The target is the DNA-binding protein HU from Pseudomonadota, which may be shown here as a single domain. The binder is a minibinder of 90 residues.

Target sequence: MNKGNLIDAIAASTGLSKADAGRAIDATTSAIAGELSGGGSVALVGFGTFSVSHRAARMGRNPATGESIHINASNVPKFKAGKALKEACN

Starting binder sequence: SSMEKARKIVLRAVELMEILLEILAERVPDTGDFDEIFAELEEVAKQMAEAKSKKELKALLARFEEITNEFFEIWLKKKKAEEDEDEDHD

Folding the sequences together gives this model.
């Protein structure tokens, strides 16, 4: 399946024109892009969650030794497959 | 069958993600940085179509998540660079 086939499937399923289906796809991707750029998230139930995990620099503890360790700040973009996808493979 | 249902679900997820990423890639400068990402997604989809067990599909789903996360790391870097260029111009 490619973008054209997806547009056709959406149009057939919803009664939208192909142009309207294309605009809905573009609006969806714009919303996801905006949330990720701003450090937010988008959850699509049945598919997955797009997010950015930010971990500030901080001191933690090594559970093996009990000593303080420096944990660097990080910004990690993430997609996590939804429950439906993961359960299908169990 | 349970195996074929699982295959269909994860294949659909990869196909949808590929379309999303193609749309997002158009919103940043294209220097060929995503070519390998899309080749890897296509290979994962091919392997999912040929997979013989749910265990194999589960490993491929994890690989799918890794590839997608790599895309977004590159994509966010390009978005931030684009924003820096515009911000300094008065």
């Amino acid at each position: 399946m490619n973008k054209g086939n997806l547009i056709d499937a959406i149009a057939a399923s919803t009664g939208l024109s192909k142009a309207d289906a294309g605009r809905a796809i573009d609006a969806t991707t714009s919303a996801i892009a905006g949330e990720l750029s701003g450090g937010g998230s988008v959850a699509l139930v049945g598919f997955g969650t797009f997010s950015v995990s930010h971990r500030a620099a901080r001191m933690g503890r090594n559970p093996a030794t009990g000593e303080s360790i420096h944990i660097n700040a990080s910004n990690v973009p993430k997609f996590k497959a939804g429950k439906a996808l993961k359960e299908a493979c169990n | 069958s349970s195996m074929e249902k699982a295959r269909k679900i994860v294949l659909r997820a990869v196909e949808l993600m590929e379309i999303l990423l193609e749309i997002l890639a158009e919103r940043v400068p294209d220097t060929g940085d995503f070519d390998e990402i899309f080749a890897e997604l296509e290979e994962v989809a091919k392997q999912m179509a040929e997979a013989k067990s749910k265990k194999e599909l589960k490993a491929l789903l994890a690989r799918f998540e890794e590839i997608t996360n790599e895309f977004f790391e590159i994509w966010l870097k390009k978005k931030k660079a684009e924003e820096d260029e515009d911000e300094d111009h008065d």

The target site is mostly oily. Helices contribute L6, I25, I32, A33, L36, A84, L85 and A88, and strands add F47, F50, V76, P77 and F79. Charge sits around this oily surface: K3, K78, K80 and K86 are positive, and D26 is negative. T29, S30 and S37 offer small polar groups, while M1, N2 and N90 lie in loops.

All structures and outcomes here are computed, not measured. For the starting design, the prediction settles on no reliable placement against the target, so its contacts cannot be read. Each design below is compared with the running best, which is the starting design at first.

Design 1: I19D + L20S + F72I

The substitutions I19D and L20S fall in the binder's helix 1, and F72I falls in helix 3. The design ranks worse, and the starting design remains the running best. Neither version has a dependable pose, so no contact explains the result. A plausible reason is that D19 and S20 replace two oily side chains with polar ones, which suits an oily surface poorly. F72I cannot be judged separately.

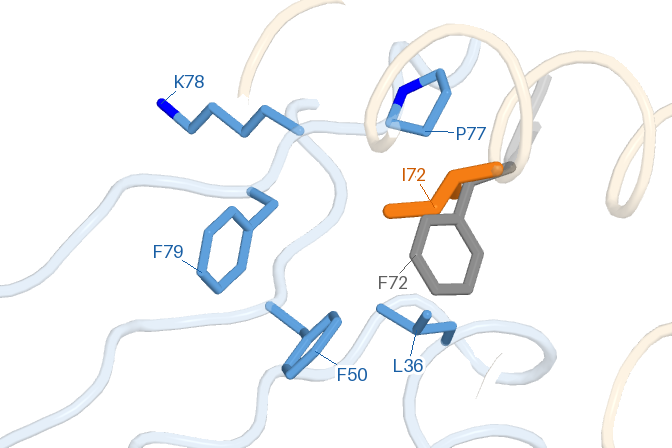
F72I in close-up, with the old side chain gray, the new one orange and target residues L36, F50, P77, K78 and F79 blue. Each close-up shows one of several predicted models, with close polar atoms joined by dashes; the discussion ignores those that don't recur across predictions.

Design 2: E15D + R27M + E65D

Here E15D and R27M change helix 1, while E65D changes helix 3. The calculation disfavors the trio, and nothing is carried forward. Both E-to-D changes keep the negative charge and shorten the side chain; R27M removes a positive charge. With no reliable pose before or after, the contacts do not say which change matters.

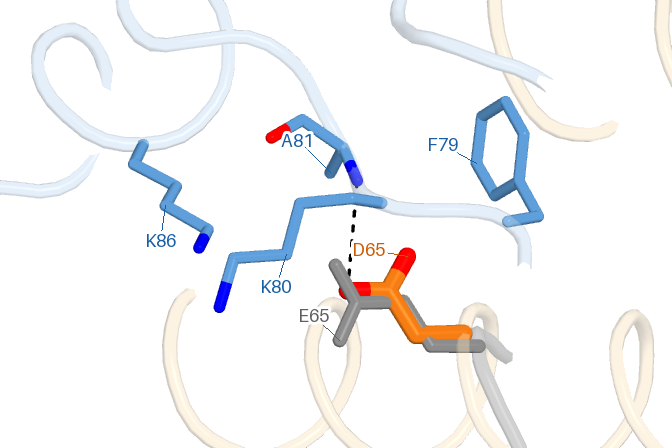
E65D in close-up, with target residues F79, K80, A81 and K86.

Design 3: A13T + K58F + K79L

A13T adds a small polar group in helix 1. K58F and K79L, both in helix 3, exchange positive charges for oily side chains. The design ranks about level with the running best, which stays in place. The pose is still unsettled, so it is unclear whether these changes are neutral one by one or offset each other.

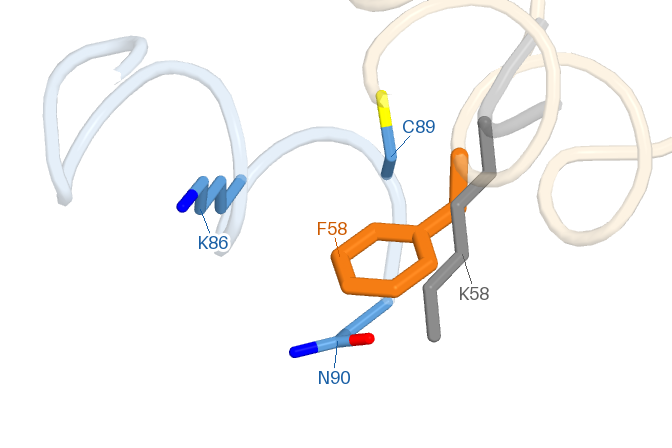
K58F in close-up, with target residues K86, C89 and N90.

Design 4: L24Q + L61W + N69W

L24Q makes an oily position in helix 1 polar, and L61W and N69W place two large aromatics in helix 3. By the score this design is inferior, and the running best does not change. No trustworthy contacts are available. The added bulk of two tryptophans may be hard to fit, but L24Q arrives with them and could also contribute.

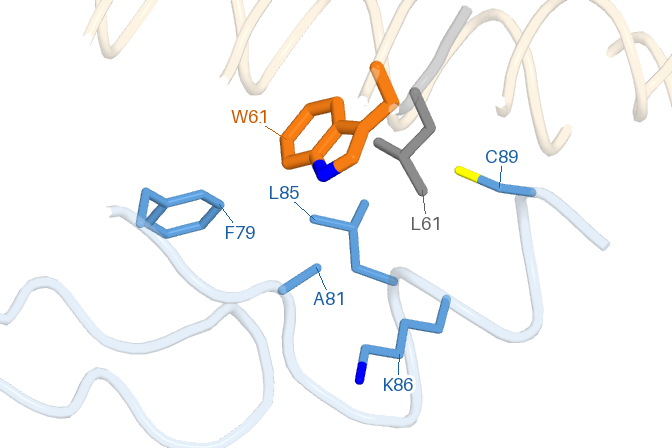
L61W in close-up, with target residues F79, A81, L85, K86 and C89.

Design 5: E22Q + I23L + R27M

All three substitutions lie in helix 1. E22Q removes a negative charge, I23L swaps one oily side chain for another, and R27M replaces a positive charge with a flexible, oily side chain. The calculation sees essentially no difference, so the starting design is retained. Without a settled pose, the contacts offer no explanation.

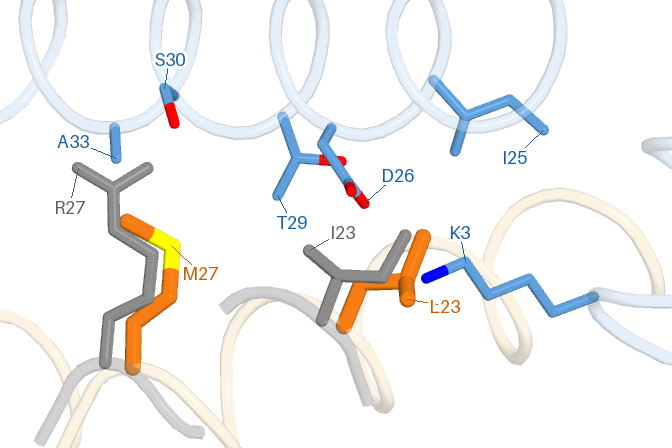
I23L and R27M in close-up, with target residues K3, I25, D26, T29, S30 and A33.

Design 6: I9L + E65H + W75F

I9L is a conservative change in helix 1. In helix 3, E65H removes a negative charge and W75F substitutes a smaller aromatic. This design ranks lower than the running best and is set aside. One possible reason is the loss of E65's charge in a helix that may face a lysine-bearing surface, though the unsettled pose cannot confirm it.

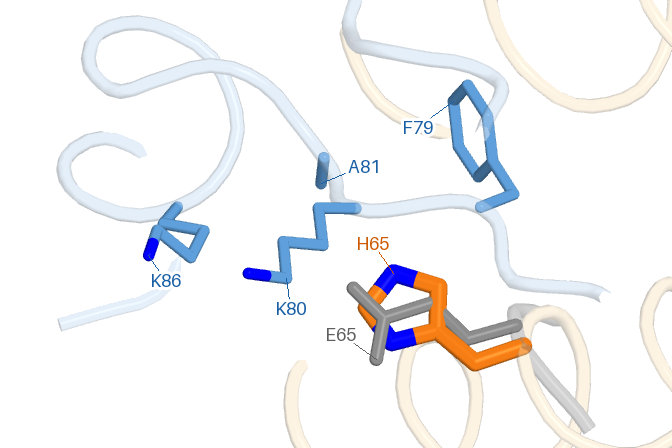
E65H in close-up, with target residues F79, K80, A81 and K86.

Design 7: L16E + K54A + L76I

L16E puts a negative charge in place of an oily side chain in helix 1. K54A trims a lysine in helix 3, and L76I alters only the shape of an oily residue there. The result is worse, and the starting design still stands. L16E is the most drastic change in character and may be the costly one, but the trio does not isolate it.

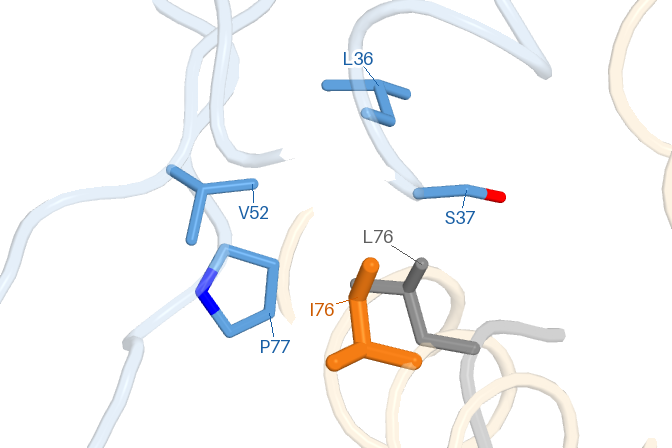
L76I in close-up, with target residues L36, S37, V52 and P77.

Design 8: F72L

This design makes a single substitution, in helix 3: an aromatic side chain gives way to a smaller, still oily one. It ranks far better and becomes the running best. The prediction now settles on a confident pose, in which L72 packs against the target's F50, P77, K78 and F79. Since nothing else changes, the gain belongs to F72L. Leucine's smaller size probably lets it fit among these residues where phenylalanine does not.

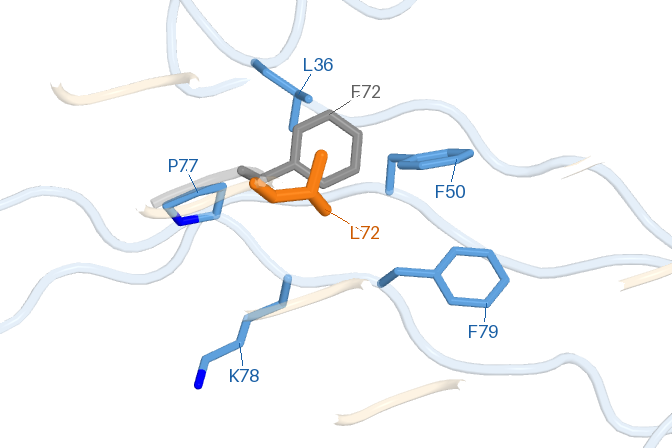
F72L in close-up, with target residues L36, F50, P77, K78 and F79.

Design 9: K54Y + L61W + N69Y

Three larger aromatics enter helix 3 of the new running best. The design ranks far worse and is dropped. Before the change, K54 packs on C89, L61 rests against A81, L85 and K86, and N69 touches K78 while its side chain hydrogen-bonds to the backbone of F79. Afterward the confident pose is gone. The likely problem is too much bulk along a close-fitting helix, though the three changes cannot be separated.

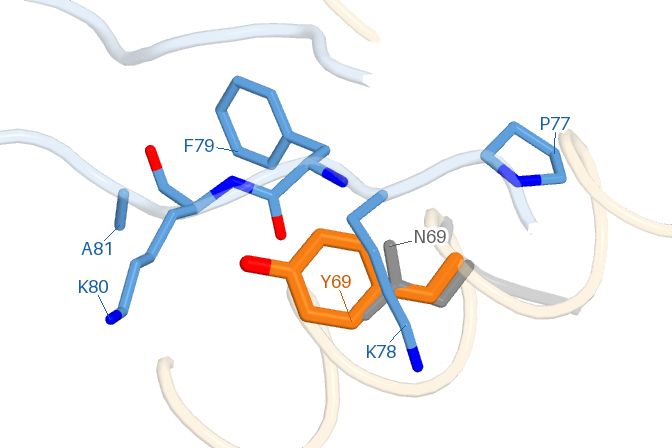
N69Y laid onto the earlier design's pose, with target residues P77, K78, F79, K80 and A81.

Design 10: M17Y + E65T + L76K

M17Y is in helix 1; E65T and L76K are in helix 3. The calculation strongly disfavors the combination, and the running best holds. In that design, M17 nestles against F47, F50 and F79. E65 packs on K80 and A81, hydrogen-bonds through its side chain to the backbone of A81, and forms a salt bridge with K86. L76 lies on P77. The variant loses its reliable pose, perhaps partly because L76K sets a charge where an oily side chain met proline.

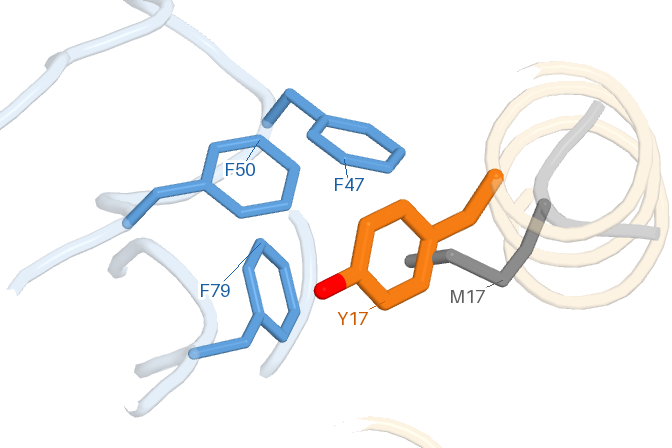
M17Y in close-up, with target residues F47, F50 and F79.

Design 11: E15K + L72D + K80R

E15K reverses a charge in helix 1, while L72D and the binder's K80R alter helix 3. This design is far inferior by the score, so the running best stays. There, E15 packs on M1, L72 sits among F50, P77, K78 and F79, and the binder's K80 has no steady target contact. No dependable pose survives. A charged aspartate in L72's oily surroundings is a reasonable suspect, although it does not act alone.

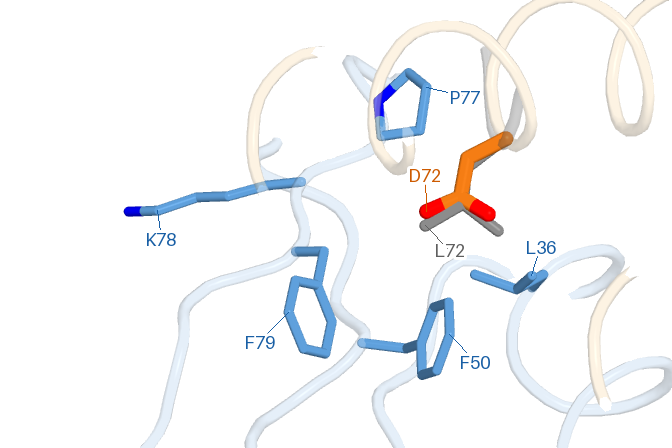
L72D in close-up, with target residues L36, F50, P77, K78 and F79.

Design 12: R27N + L57V + W75Y

R27N changes helix 1; L57V and W75Y change helix 3. The design ranks worse, though its pose remains confident, and it is not kept. R27 had packed on and hydrogen-bonded to S30, while N27 has no steady contact. V57 packs on C89, which L57 only grazed. W75 covered A33 and L36; Y75 keeps only A33, perhaps because it is smaller and more polar. Elsewhere, small contacts are both gained and lost, so no single cause stands out.

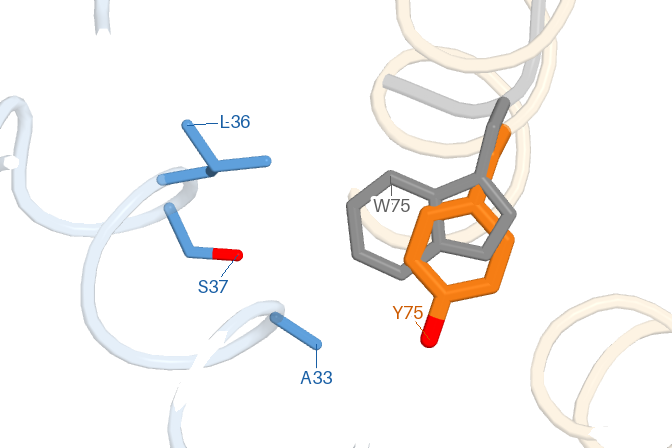
W75Y in close-up, with target residues A33, L36 and S37.

Design 13: I19W

One residue in helix 1 changes, from a branched oily side chain to a large aromatic. The substitution ranks lower, and isoleucine is retained. I19 packs on M1, N2, K3 and L6; W19 still meets M1, N2 and L6 but loses K3. As this is a lone change, the penalty can be assigned to it. Tryptophan's size is the probable difficulty.

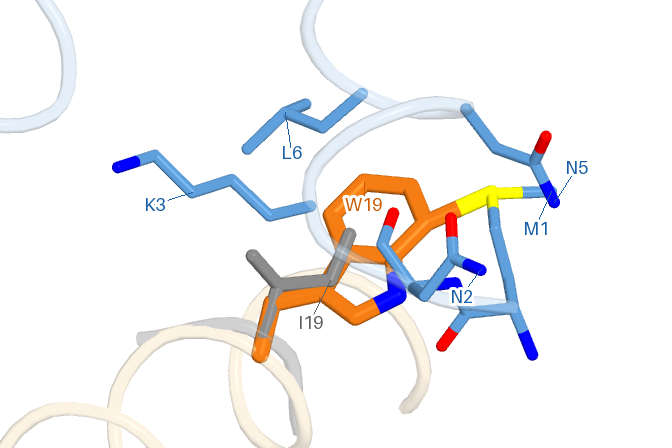
I19W in close-up, with target residues M1, N2, K3, N5 and L6.

Design 14: V10F + I23D + K58M

V10F and I23D lie in helix 1, K58M in helix 3. The design comes out about even with the running best, which is kept. F10 packs on L85 and C89, where V10 made only slight contact. M58 packs on K86 and C89 but gives up K58's hydrogen bond to N90. D23 gains a salt bridge with K3 and a hydrogen bond to T29, yet sits close to D26, another negative charge. That repulsion may offset the new attraction.

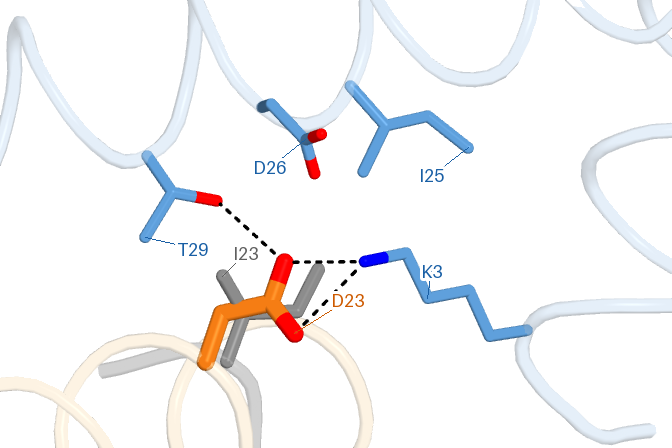
I23D in close-up, with target residues K3, I25, D26 and T29.

Design 15: A6G + I19V + I23N

All three substitutions are in helix 1, and each side chain is smaller or more polar than the one it replaces. The design ranks better and becomes the running best. G6 nearly loses A6's contact with A88. V19 keeps N2, K3 and L6 but releases M1. N23 still packs on K3 and T29 and adds a hydrogen bond to T29, perhaps a benefit of polarity without a charge near D26. Some helix 3 contacts are lost, including E65's salt bridge with K86, and the gain cannot be assigned to one change.

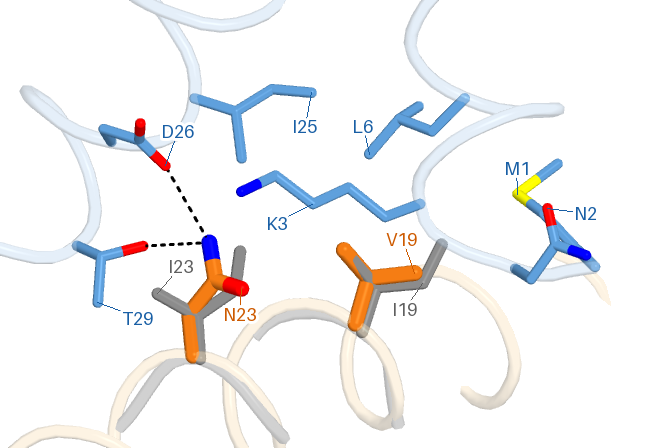
I19V and I23N in close-up, with target residues M1, N2, K3, L6, I25, D26 and T29.

Design 16: L16R + E65P + L72F

L16R alters helix 1, and E65P and L72F alter helix 3. The design ranks far worse, leaving the running best unchanged. L16 had packed on L6 and F47, E65 had contacted A81 and hydrogen-bonded to its backbone, and L72 had filled its place among F50, P77, K78 and F79. The confident pose disappears. Restoring the bulkier phenylalanine at position 72 probably contributes, but the other two changes are also substantial.

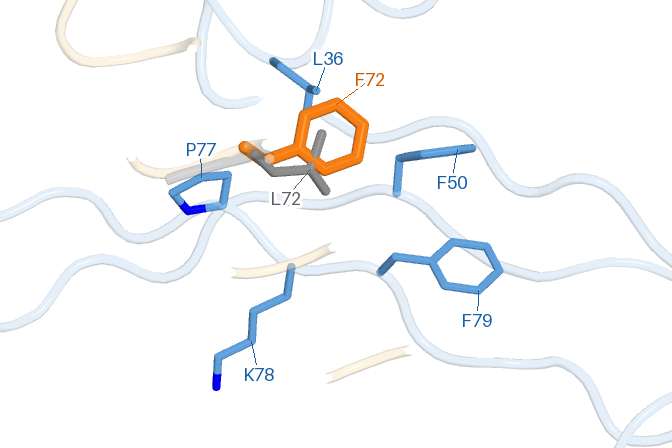
L72F laid onto the earlier design's pose, with target residues L36, F50, P77, K78 and F79.

Design 17: E18D + F64K + L72Y

E18D shortens an acid in helix 1, F64K replaces an aromatic with a charge in helix 3, and L72Y brings in a larger, more polar side chain. The calculation disfavors this design by a wide margin, and it goes no further. E18 had barely reached M1, but F64 packed on F79 and L72 on its usual four residues. With the pose lost, the bulk of Y72 is one likely factor; F64K may be another.

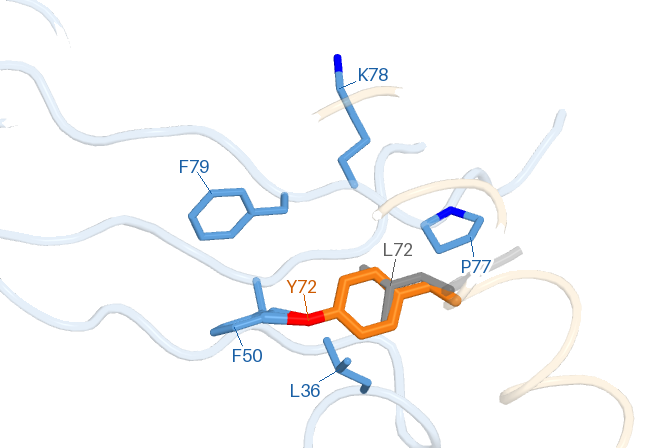
L72Y in close-up, with target residues L36, F50, P77, K78 and F79.

Design 18: F64L + L72R + W75Y

Three helix 3 residues change together. This design is much inferior by the score, and the running best remains. Before the change, F64 packs on F79, L72 on F50, P77, K78 and F79, and W75 on A33 and L36. None of these contacts can be relied on afterward. R72 may do the most harm, since it brings a large positive charge to an oily spot that also contains K78.

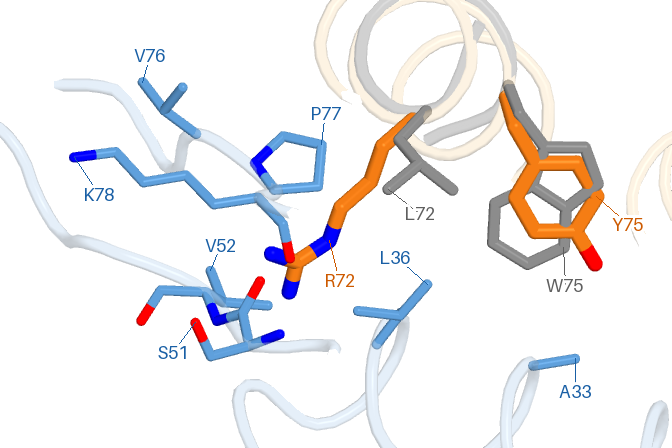
L72R and W75Y laid onto the earlier design's pose, with target residues A33, L36, S51, V52, V76, P77 and K78.

Design 19: E15N + R27M + E40Q

E15N and R27M are in helix 1, and E40Q is in helix 2. The design ranks higher than the running best and replaces it. N15 keeps the contact with M1, and position 40 has no steady target contact before or after. R27 had packed on T29 and S30 and hydrogen-bonded to S30 and the backbone of D26. M27 gives up those hydrogen bonds and packs on T29 and A33, where its oily character may suit the alanine. The three effects are not separated.

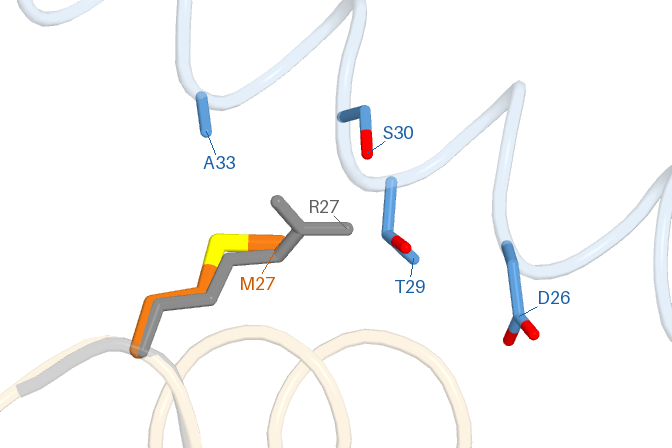
R27M in close-up, with target residues D26, T29, S30 and A33.

The overall best

The last design is the best overall and ranks far better than the start. It carries A6G, E15N, I19V, I23N, R27M, E40Q and F72L.

Final binder sequence: SSMEKGRKIVLRAVNLMEVLLENLAEMVPDTGDFDEIFAQLEEVAKQMAEAKSKKELKALLARFEEITNEFLEIWLKKKKAEEDEDEDHD

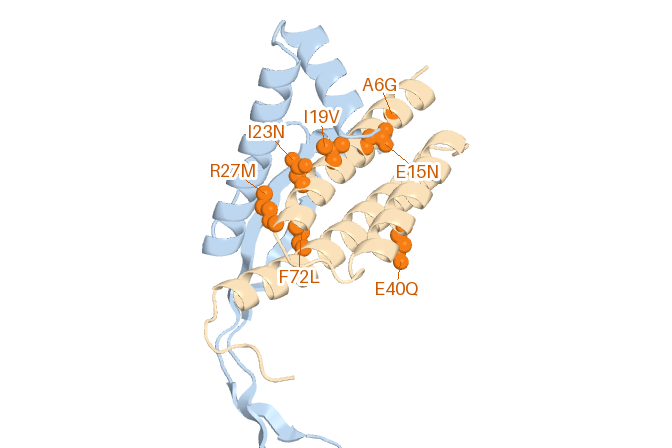
The whole final complex, with the target pale blue, the binder pale orange and the side chains that differ from the start shown as orange spheres.

What this target wants from a binder

The predictions favor two binder helices, 1 and 3, that lay mostly oily side chains on the target and place a few polar ones at chosen points.

Position 72 gives the clearest lesson. Leucine fits among F50, P77, K78 and F79, and the change from phenylalanine to leucine is tested alone. Aspartate, arginine, tyrosine and a return to phenylalanine all appear in designs that lose the confident pose, though always with other changes. Isoleucine is tried only in a mixed design, so it remains unresolved.

Around this position, the predictions favor oily side chains: L16 against L6 and F47, M17 against F47, F50 and F79, L61 against A81, L85, K86 and C89, F64 against F79, and W75 against A33 and L36. Replacements at these positions occur only in lower-ranked groups, so their individual costs are unknown.

Two polar residues in helix 3 also look worth keeping. The side chains of E65 and N69 hydrogen-bond to the backbones of A81 and F79. Again, every replacement tried there comes in a losing group.

On helix 1, a modest oily side chain suits position 19: tryptophan alone ranks worse than isoleucine, while valine belongs to an improved design. At position 23, asparagine hydrogen-bonds to D26 and T29 without adding a negative charge beside D26. Methionine at position 27 is part of the best design, but the same change brings no gain in two early groups, so support for it is provisional.

The main things to avoid are charges in the oily contacts and oversized aromatics where the fit is close.